# Antibody Fv design against a Burkholderiaceae Mrr-like domain

The target was the restriction system protein Mrr-like N-terminal domain-containing protein from Burkholderiaceae, possibly a single domain of it.

Target sequence: MCIPLSPEVVETLKSLDRIPDSQADIPRSIANELLTHGLAYESRTGGSINMTSAGRMWLNRCADY

Starting Fv, numbered sequentially along each chain: VH: EVQLQQSGAELVRAGSSVKMSCKASGYTNTLSETNWVKQRPGQGLEWIGYILEQSPQEKYNEKFKGKTTLTVDKSSSTAYMQLRSLTSEDSAVYFCARIDYSTTPDEKYYWGQGTTLTVSS VL: DISMTQGTSSLSARLGDRVTISCRASQDISRYVNWYQQKPDGTVSLLIYYSDRLESGVPSRFSGSGSGTDYSLTISTLEQEDIATYFCQQDGGQIVTFGGGTKLEIK

Predicted starting complex, target first:
């Protein structure tokens, strides 16, 4: 399940991996793409976006393919 | 809850090939990964490789390239490992270990019971 | 390639003791460390993932810690059922590597 992602989306996903619970400014379109594909989720209280286990799988298994 | 059932013990002659299976039941999620692990008697765990179920993409430990082929049958949720050109060094217990990925931060890990392979000369 | 070293291959402790098993990676692995338990009957299960997250159903006496290259598994109060071999594993990349294992025995 290695869906293609643009370089901008990939870099955003990598930043979530390095800094969990990041509140960094993420462009709405990139955030929506990650959320729609289930690679990220919003915190229970909102205001932050974090990586799902599917997102971690994409980075570890799909990023070099 | 997912359960993994591995195929039964094998006794085979040196030089032959064997194919063992790892069937997942109780789960329909297709975003999964199956790892294979070797354990010789009295030894530690050695990673053989993994295969992704949906878009079969394999990765092998360099030591097992040429020795091992990993495949998957999506329709039956069954992963397979074939070992070729068997020698006594291949006598071991082989585990499958499945990781299910989801839209949560959690990873679900499951281990099969192991398949014992004995290679006779 | 990343190697994982468990400095102690065998460890004896008494029931009720606090036990710590260590694991060192050859390079920074950013907390991508799992801990597995293999019972004497050969059964393997996950205890801890991502350095310190407890897998569902695992008793709370188990905990993990560490960062960078140094990681550990702690059993706060050793019980009879904890007799097993414990393996650390790195999984933060394309190659998966296990430590050599630490066999835990009751003294």
């Amino acid at each position: 399940m290695c869906i293609p992602l643009s370089p901008e989306v990939v870099e955003t996903l990598k930043s979530l991996d390095r800094i969990p619970d990041s509140q960094a400014d993420i462009p709405r379109s990139i955030a929506n793409e990650l959320l729609t594909h289930g690679l990220a989720y919003e915190s229970r209280t909102g205001g932050s976006i974090n990586m799902t286990s599917a997102g971690r799988m994409w980075l570890n298994r799909c990023a070099d393919y | 809850e997912v359960q993994l059932q591995q195929s039964g013990a094998e006794l085979v002659r040196a030089g032959s090939s064997v194919k063992m299976s790892c069937k997942a039941s109780g789960y329909t999620n297709t975003l999964s990964e199956t790892n294979w692990v070797k354990q010789r008697p009295g030894q530690g765990l050695e990673w053989i490789g993994y295969i992704l179920e949906q878009s079969p993409q394999e990765k092998y430990n360099e030591k097992f390239k040429g020795k091992t082929t990993l495949t998957v049958d999506k329709s039956s949720s069954t992963a397979y490992m074939q070992l070729r050109s068997l020698t006594s060094e291949d006598s071991a217990v082989y585990f499958c270990a499945r990781i299910d990925y989801s839209t949560t931060p959690d990873e679900k890990y499951y281990w099969g019971q192991g398949t014992t392979l004995t290679v006779s000369s | 390639d990343i190697s994982m070293t468990q400095g102690t291959s065998s460890l004896s402790a008494r029931l009720g003791d606090r036990v710590t098993i260590s694991c060192r990676a050859s390079q920074d692995i950013s907390r991508y460390v799992n801990w597995y338990q293999q019972k004497p009957d050969g059964t393997v299960s996950l205890l801890i993932y991502y350095s310190d997250r407890l897998e569902s159903g695992v008793p709370s006496r188990f905990s993990g810690s560490g960062s960078g290259t140094d990681y550990s598994l702690t059993i706060s109060t050793l019980e009879q059922e904890d007799i097993a071999t414990y393996f650390c594993q790195q999984d933060g990349g394309q190659i998966v590597t296990f430590g050599g294992g630490t066999k835990l025995e009751i003294k």

All structures here were modeled, and every verdict on binding is a prediction drawn from a computed interface score rather than a measurement.

## 1. H:E107L

The first candidate changed H:Glu107 in CDR-H3 of the starting design, which served as the reference. (H: and L: mark the binder's heavy and light chains, and residues without a prefix belong to the target.) The glutamate lay against Ser53 and formed a salt bridge with Arg56, both helical residues.

The mutation was predicted to be harmful, and the reference stood. H:Leu107 made no lasting contact with the target, although the backbone of L:Asp91 picked up a hydrogen bond to Asn60. Leucine cannot pair with an arginine's positive charge, so the missing salt bridge was the likely cost.

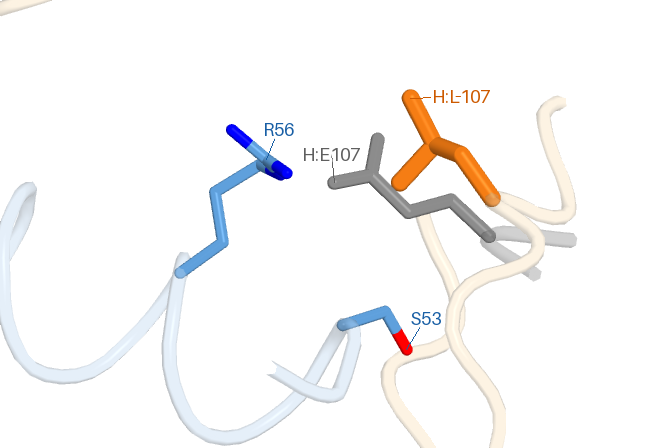
H:E107L beside target Ser53 and Arg56, with the old side chain in gray, the new one in orange and target residues in blue. Each close-up shows one of several predicted models, with close polar atoms joined by dashes; some don't hold up in repeat predictions, and the text doesn't count them.

## 2. H:T103N+L:V96L

H:Thr103 in CDR-H3 rested against Gly38 in a target loop. L:Val96 in CDR-L3 had no consistent contact with the target.

This candidate was superior by the score and became the reference, carrying both mutations forward. H:Asn103 only grazed Gly38, Tyr41 and Thr52, while L:Leu96 just reached Arg61. Elsewhere, L:Gln94 gained a hydrogen bond to the Arg61 backbone, and H:Leu31 lost its contact with Met1. Leucine's extra length may have helped CDR-L3 settle around Arg61, but the new side-chain contacts were faint and neither mutation was tested alone, so the credit could not be assigned.

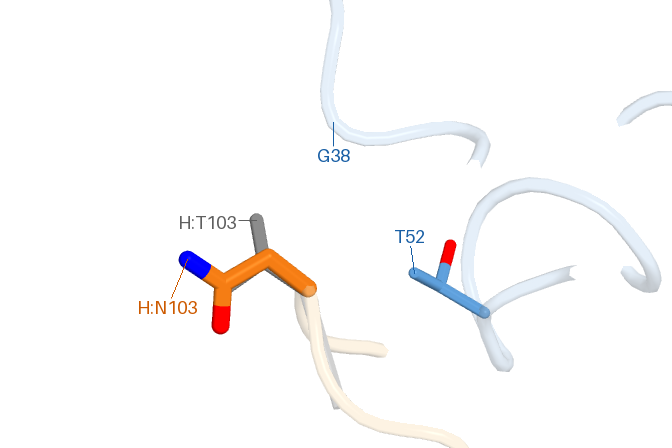
H:T103N with target Gly38 and Thr52.

## 3. L:Y32L

L:Tyr32 in CDR-L1 hydrogen-bonded to Asp17 and lay against Asp17, Arg56 and Asn60. Leucine offered a smaller side chain with neither ring nor hydroxyl.

The result was a large predicted loss, and the tyrosine was kept. L:Leu32 held no stable contact, and the binder shifted on the target. Three CDR-L3 hydrogen bonds to Arg61, from L:Asp91, L:Gly93 and L:Gln94, disappeared as well. Tyrosine suits a polar patch like this because it combines a broad packing face with a hydrogen-bond donor. The reach of the damage suggested that it also held the light chain in position.

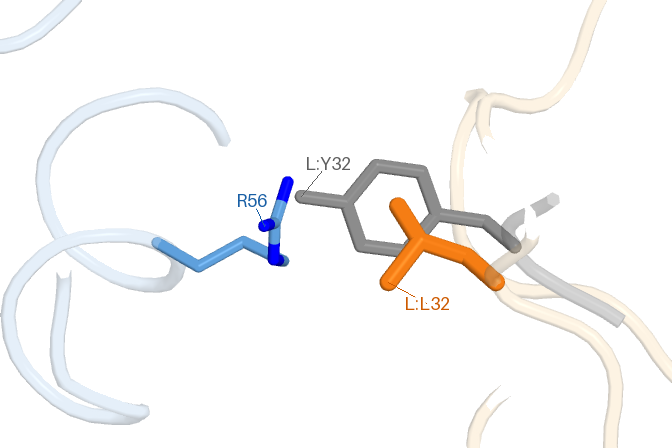
L:Y32L near target Arg56, with the earlier binder overlaid on the new pose.

## 4. H:Y101V+H:N103I

Both mutations fell in CDR-H3. H:Tyr101 covered Ser53 and Met57 on the target helix, while H:Asn103 lightly brushed Gly38, Tyr41 and Thr52.

By the score, the candidate was far inferior to the reference and was set aside. It could not be placed on the target with confidence, so there were no new contacts to interpret. Valine is too short to cover the surface that a tyrosine ring does, which made position 101 the more natural suspect. The isoleucine could also have contributed.

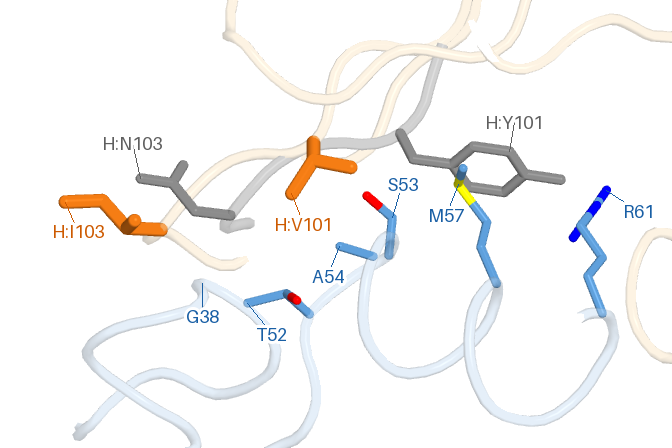
H:Y101V+H:N103I with target Gly38, Thr52, Ser53, Ala54, Met57 and Arg61.

## 5. H:Y50D

H:Tyr50 in CDR-H2 packed against Arg61. The mutation exchanged its aromatic ring for a short acidic side chain, opposite in charge to the arginine.

This was predicted to be very harmful, and the reference was unchanged. No reliable binding pose emerged. An aromatic ring can support an arginine's long side chain and flat guanidinium group, which aspartate cannot do. Arg61 also already had an acidic partner in H:Glu33, so it probably needed packing from this position more than another charge.

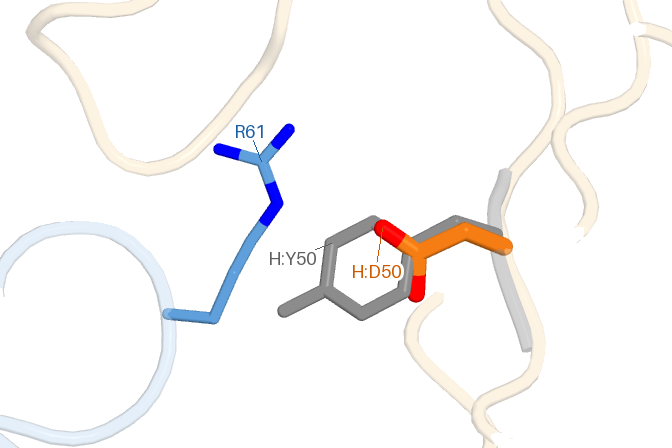
H:Y50D near target Arg61, with the candidate overlaid on the reference pose.

## 6. H:E33D

H:Glu33 in CDR-H1 lay against Arg61 and formed a salt bridge with it. Aspartate kept the negative charge on a side chain one methylene shorter.

A large predicted loss followed, and the glutamate stayed. The modeled complex had no dependable arrangement. Since the charge was preserved, the likely problem was geometry: the shorter side chain may have left its carboxylate out of reach of Arg61 while also offering less surface to pack against.

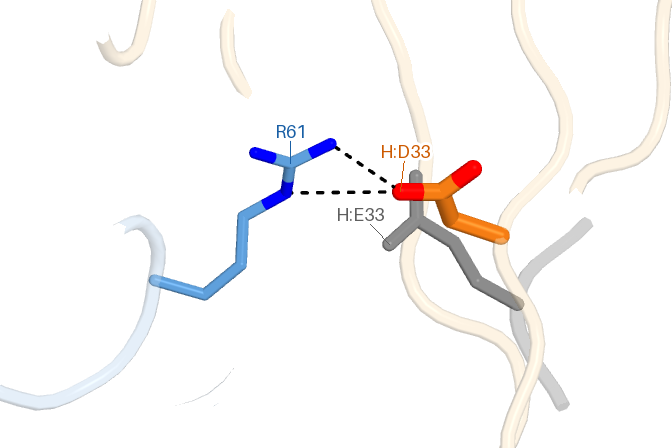
H:E33D beside target Arg61.

## 7. H:P105G

H:Pro105 in CDR-H3 sat against Tyr41, on a target strand, and its backbone hydrogen-bonded to Arg56.

The glycine candidate was inferior by the score and was not carried forward. H:Gly105 kept the backbone bond to Arg56 but no longer touched Tyr41, and neighboring H:Thr104 lost a backbone hydrogen bond to Ser53. Proline both provides a small nonpolar surface and restricts the backbone. Glycine removed that surface and probably loosened the stretch of loop that gripped Ser53.

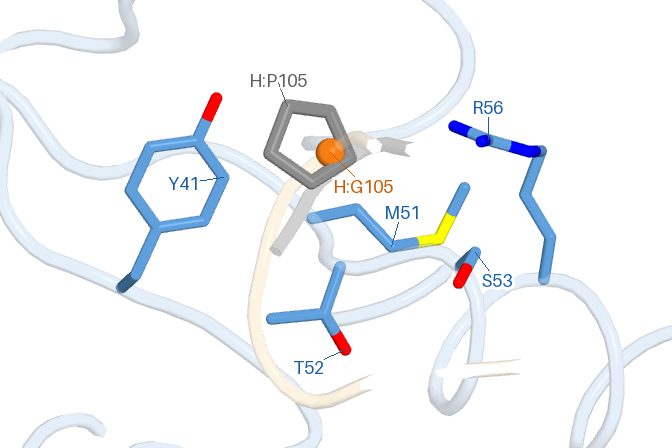
H:P105G with target Tyr41, Met51, Thr52, Ser53 and Arg56.

## 8. H:Y50Q+L:D91Q

These mutations changed two partners of Arg61. H:Tyr50 packed against it, and L:Asp91 in CDR-L3 hydrogen-bonded to it through the binder's backbone.

The pair was predicted to be strongly harmful and was discarded. Its position on the target was too uncertain for contacts to be read. As in candidate 5, a nonaromatic residue had replaced H:Tyr50, so loss of the ring was a plausible common cause. The effect of L:D91Q remained unknown, since a backbone bond can in principle survive a change of side chain.

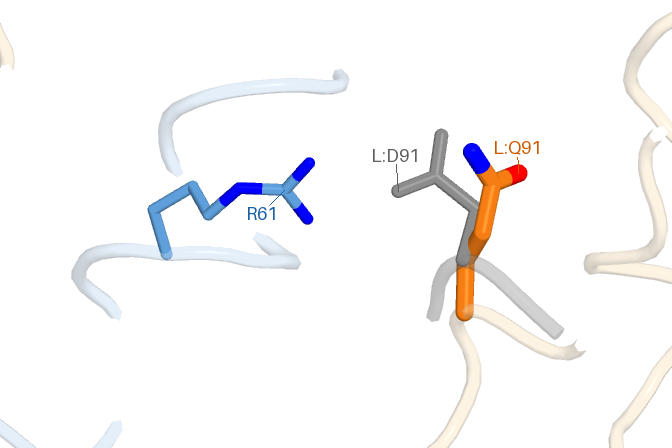
L:D91Q near target Arg61, with the candidate overlaid on the reference pose.

## 9. H:P105F+H:E107W

Two large aromatic residues were introduced into CDR-H3. H:Pro105 had touched Tyr41 and made a backbone bond to Arg56, while H:Glu107 had touched Ser53 and formed the salt bridge with Arg56.

The candidate scored as far inferior, leaving the reference in place. No trustworthy pose was found. It gave up both the proline's rigidity and the glutamate's charge, and candidates 7 and 1 had each shown a predicted loss on replacing one of these residues. The bulky rings may also have crowded a loop that ran close to the target.

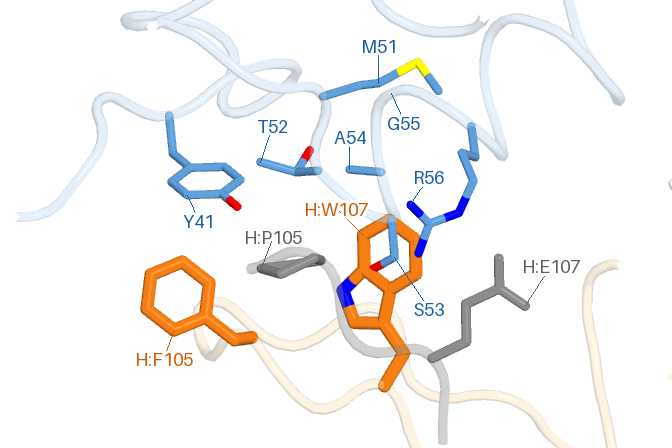
H:P105F+H:E107W overlaid on the reference pose, with target Tyr41, Met51, Thr52, Ser53, Ala54, Gly55 and Arg56.

## 10. H:L31I

H:Leu31 in CDR-H1 packed against Ala54 and Met57, a nonpolar patch on the target helix. Isoleucine matched it in size and hydrophobicity but branched closer to the backbone.

The swap produced a large predicted loss and was dropped. The binder no longer had a convincing placement, so contacts could not explain the size of the effect. One inference was that this patch required leucine's particular shape, and another was that branching at the beta carbon disturbed the CDR-H1 backbone.

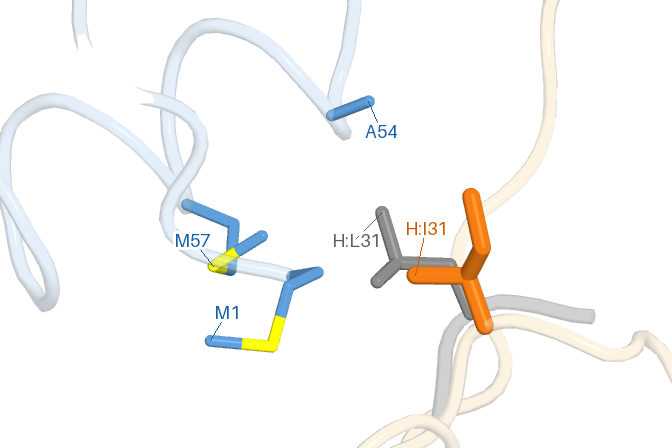
H:L31I overlaid on the reference pose, with target Met1, Ala54 and Met57.

## 11. H:L31M+H:I99Y

Methionine replaced H:Leu31, the residue lying on Ala54 and Met57. Tyrosine replaced H:Ile99 in CDR-H3, which had no persistent target contact.

Together they were predicted to be very harmful, and neither was retained. The model gave no credible docking arrangement. A longer, more flexible methionine may have fitted the patch poorly, consistent with the shape preference suggested by candidate 10. Equally, a bulky tyrosine near the base of CDR-H3 could have displaced that loop.

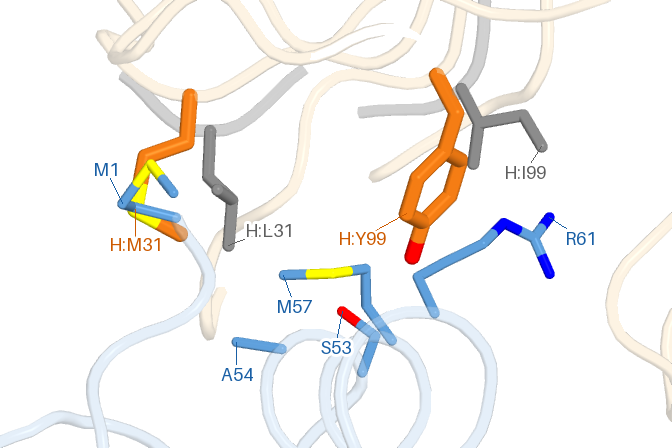
H:L31M+H:I99Y overlaid on the reference pose, with target Met1, Ser53, Ala54, Met57 and Arg61.

## 12. H:Q57L+H:N103P

H:Gln57 in CDR-H2 rested against Tyr65, the target's last residue. H:Asn103 made only glancing contact with Gly38, Tyr41 and Thr52.

This candidate was far inferior by the score, so the reference held. Its pose was unresolved, and the modest contacts of the old residues did little to explain why. Proline removes a backbone NH and constrains the chain, so it may have distorted CDR-H3 between H:Ser102 and H:Thr104, both of which bonded to the target through their backbones. A contribution from H:Q57L could not be excluded.

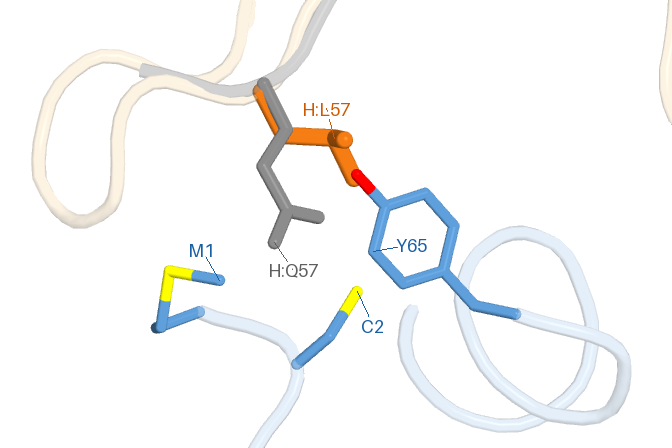
H:Q57L overlaid on the reference pose, with target Met1, Cys2 and Tyr65.

## 13. L:S30R

L:Ser30 in CDR-L1 made no regular contact with the target. Arginine put a much longer, positively charged side chain in its place.

The mutation was predicted to be helpful, and this candidate became the new reference. L:Arg30 formed a salt bridge with Asp17 and a hydrogen bond to Asn60. In CDR-L3, L:Gln94 gained a bond to the Ala63 backbone and L:Leu96 now packed against Arg61. Meanwhile, H:Gln57 lost its contact with Tyr65, and L:Tyr50 lost a hydrogen bond to Asp17. Arginine probably had the reach and charge to engage polar groups that serine could not, outweighing those losses.

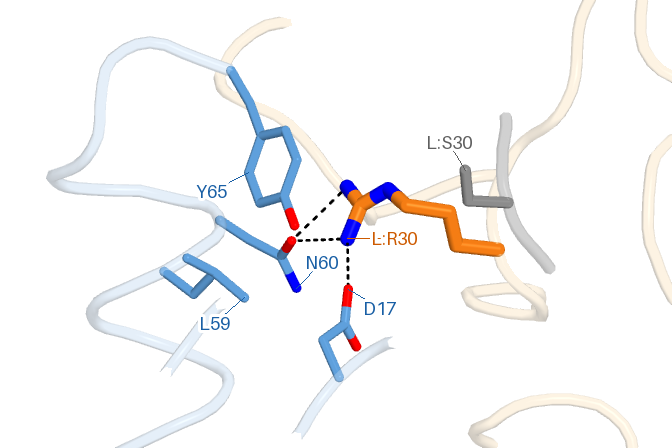
L:S30R with target Asp17, Leu59, Asn60 and Tyr65.

## 14. H:L31I+H:Q57L

In the updated reference, H:Leu31 still lay against Ala54 and Met57, while H:Gln57 only skimmed Cys2.

The combination brought a large predicted loss and was not adopted. Once again, no pose could be assigned with confidence. H:L31I had been very harmful by itself in the prediction for candidate 10 and could account for this result, with the added L:Arg30 evidently unable to compensate. H:Q57L was never tested alone, so its own effect stayed open.

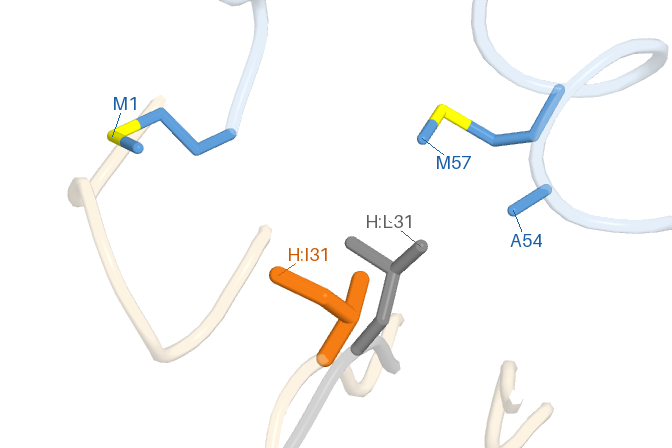
H:L31I overlaid on the reference pose, with target Met1, Ala54 and Met57.

## 15. L:G92R

L:Gly92 in CDR-L3 made slight contact with Asn60. It sat between L:Asp91 and L:Gly93, whose backbones both bonded to Arg61.

Arginine here was inferior by the score, and the glycine remained. L:Arg92 packed against Tyr65, and the L:Asp91 backbone bonded to Asn60 instead of Arg61. The hydrogen bonds from L:Arg30 to Asn60 and from L:Gln94 to the Ala63 backbone were both lost. The large side chain appeared to buy one peripheral contact at the cost of rearranging an established polar network.

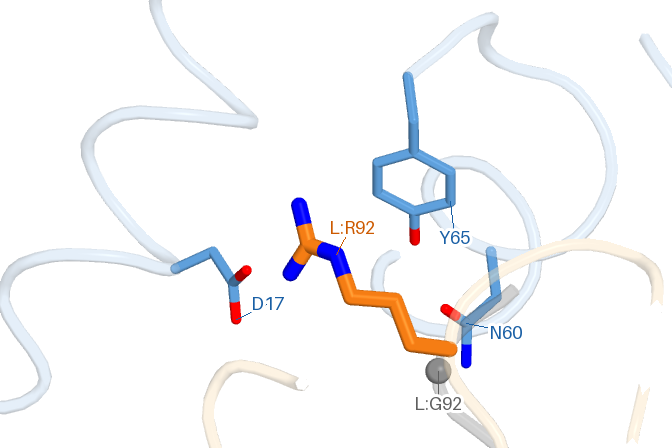
L:G92R with target Asp17, Asn60 and Tyr65.

## The final design and what the target favored

The best design was candidate 13, carrying H:T103N+L:V96L+L:S30R. It was far superior to the starting design by the score, although its predicted interface was only moderately confident.

Final Fv: VH: EVQLQQSGAELVRAGSSVKMSCKASGYTNTLSETNWVKQRPGQGLEWIGYILEQSPQEKYNEKFKGKTTLTVDKSSSTAYMQLRSLTSEDSAVYFCARIDYSNTPDEKYYWGQGTTLTVSS VL: DISMTQGTSSLSARLGDRVTISCRASQDIRRYVNWYQQKPDGTVSLLIYYSDRLESGVPSRFSGSGSGTDYSLTISTLEQEDIATYFCQQDGGQILTFGGGTKLEIK

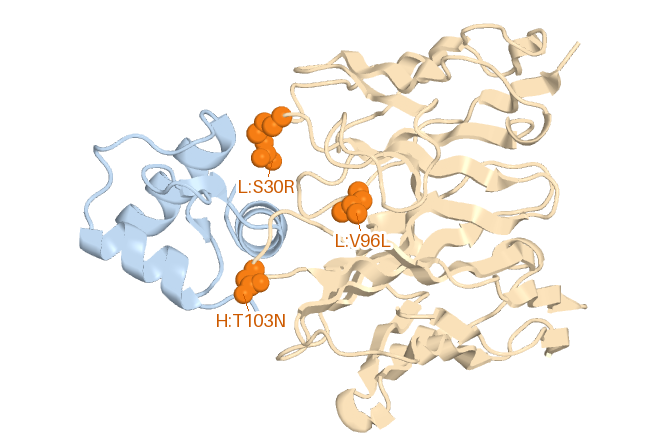
The whole final complex, with the target in pale blue, the binder in pale orange and side chains that differ from the start as orange spheres.

The predictions favored a binder that engaged the target's helical face from Ser53 to Arg61, together with Asp17. Arg61 called for a full-length glutamate at H:33 and an aromatic ring at H:50, with CDR-L3 adding hydrogen bonds and the packing of L:Leu96. Arg56 favored an acidic partner at H:107. Asp17 and Asn60 were best served by tyrosine at L:32 and a long, positive side chain at L:30, the only single mutation to give a predicted gain.

On the nonpolar patch of Ala54 and Met57, the predictions preferred leucine at H:31 and, on less direct evidence, tyrosine at H:101. Around Ser53, they favored a CDR-H3 that kept its backbone hydrogen bonds, with proline at H:105 resting against Tyr41.

The changes to avoid were shortening or removing the acids that paired with the target's arginines, replacing contacting tyrosines with smaller residues, loosening CDR-H3 and putting a bulky residue at L:92. Even conservative swaps at H:31 and H:33 were predicted to be very harmful. Both predicted gains came from mutating positions with little or no target contact while leaving the central contacts intact.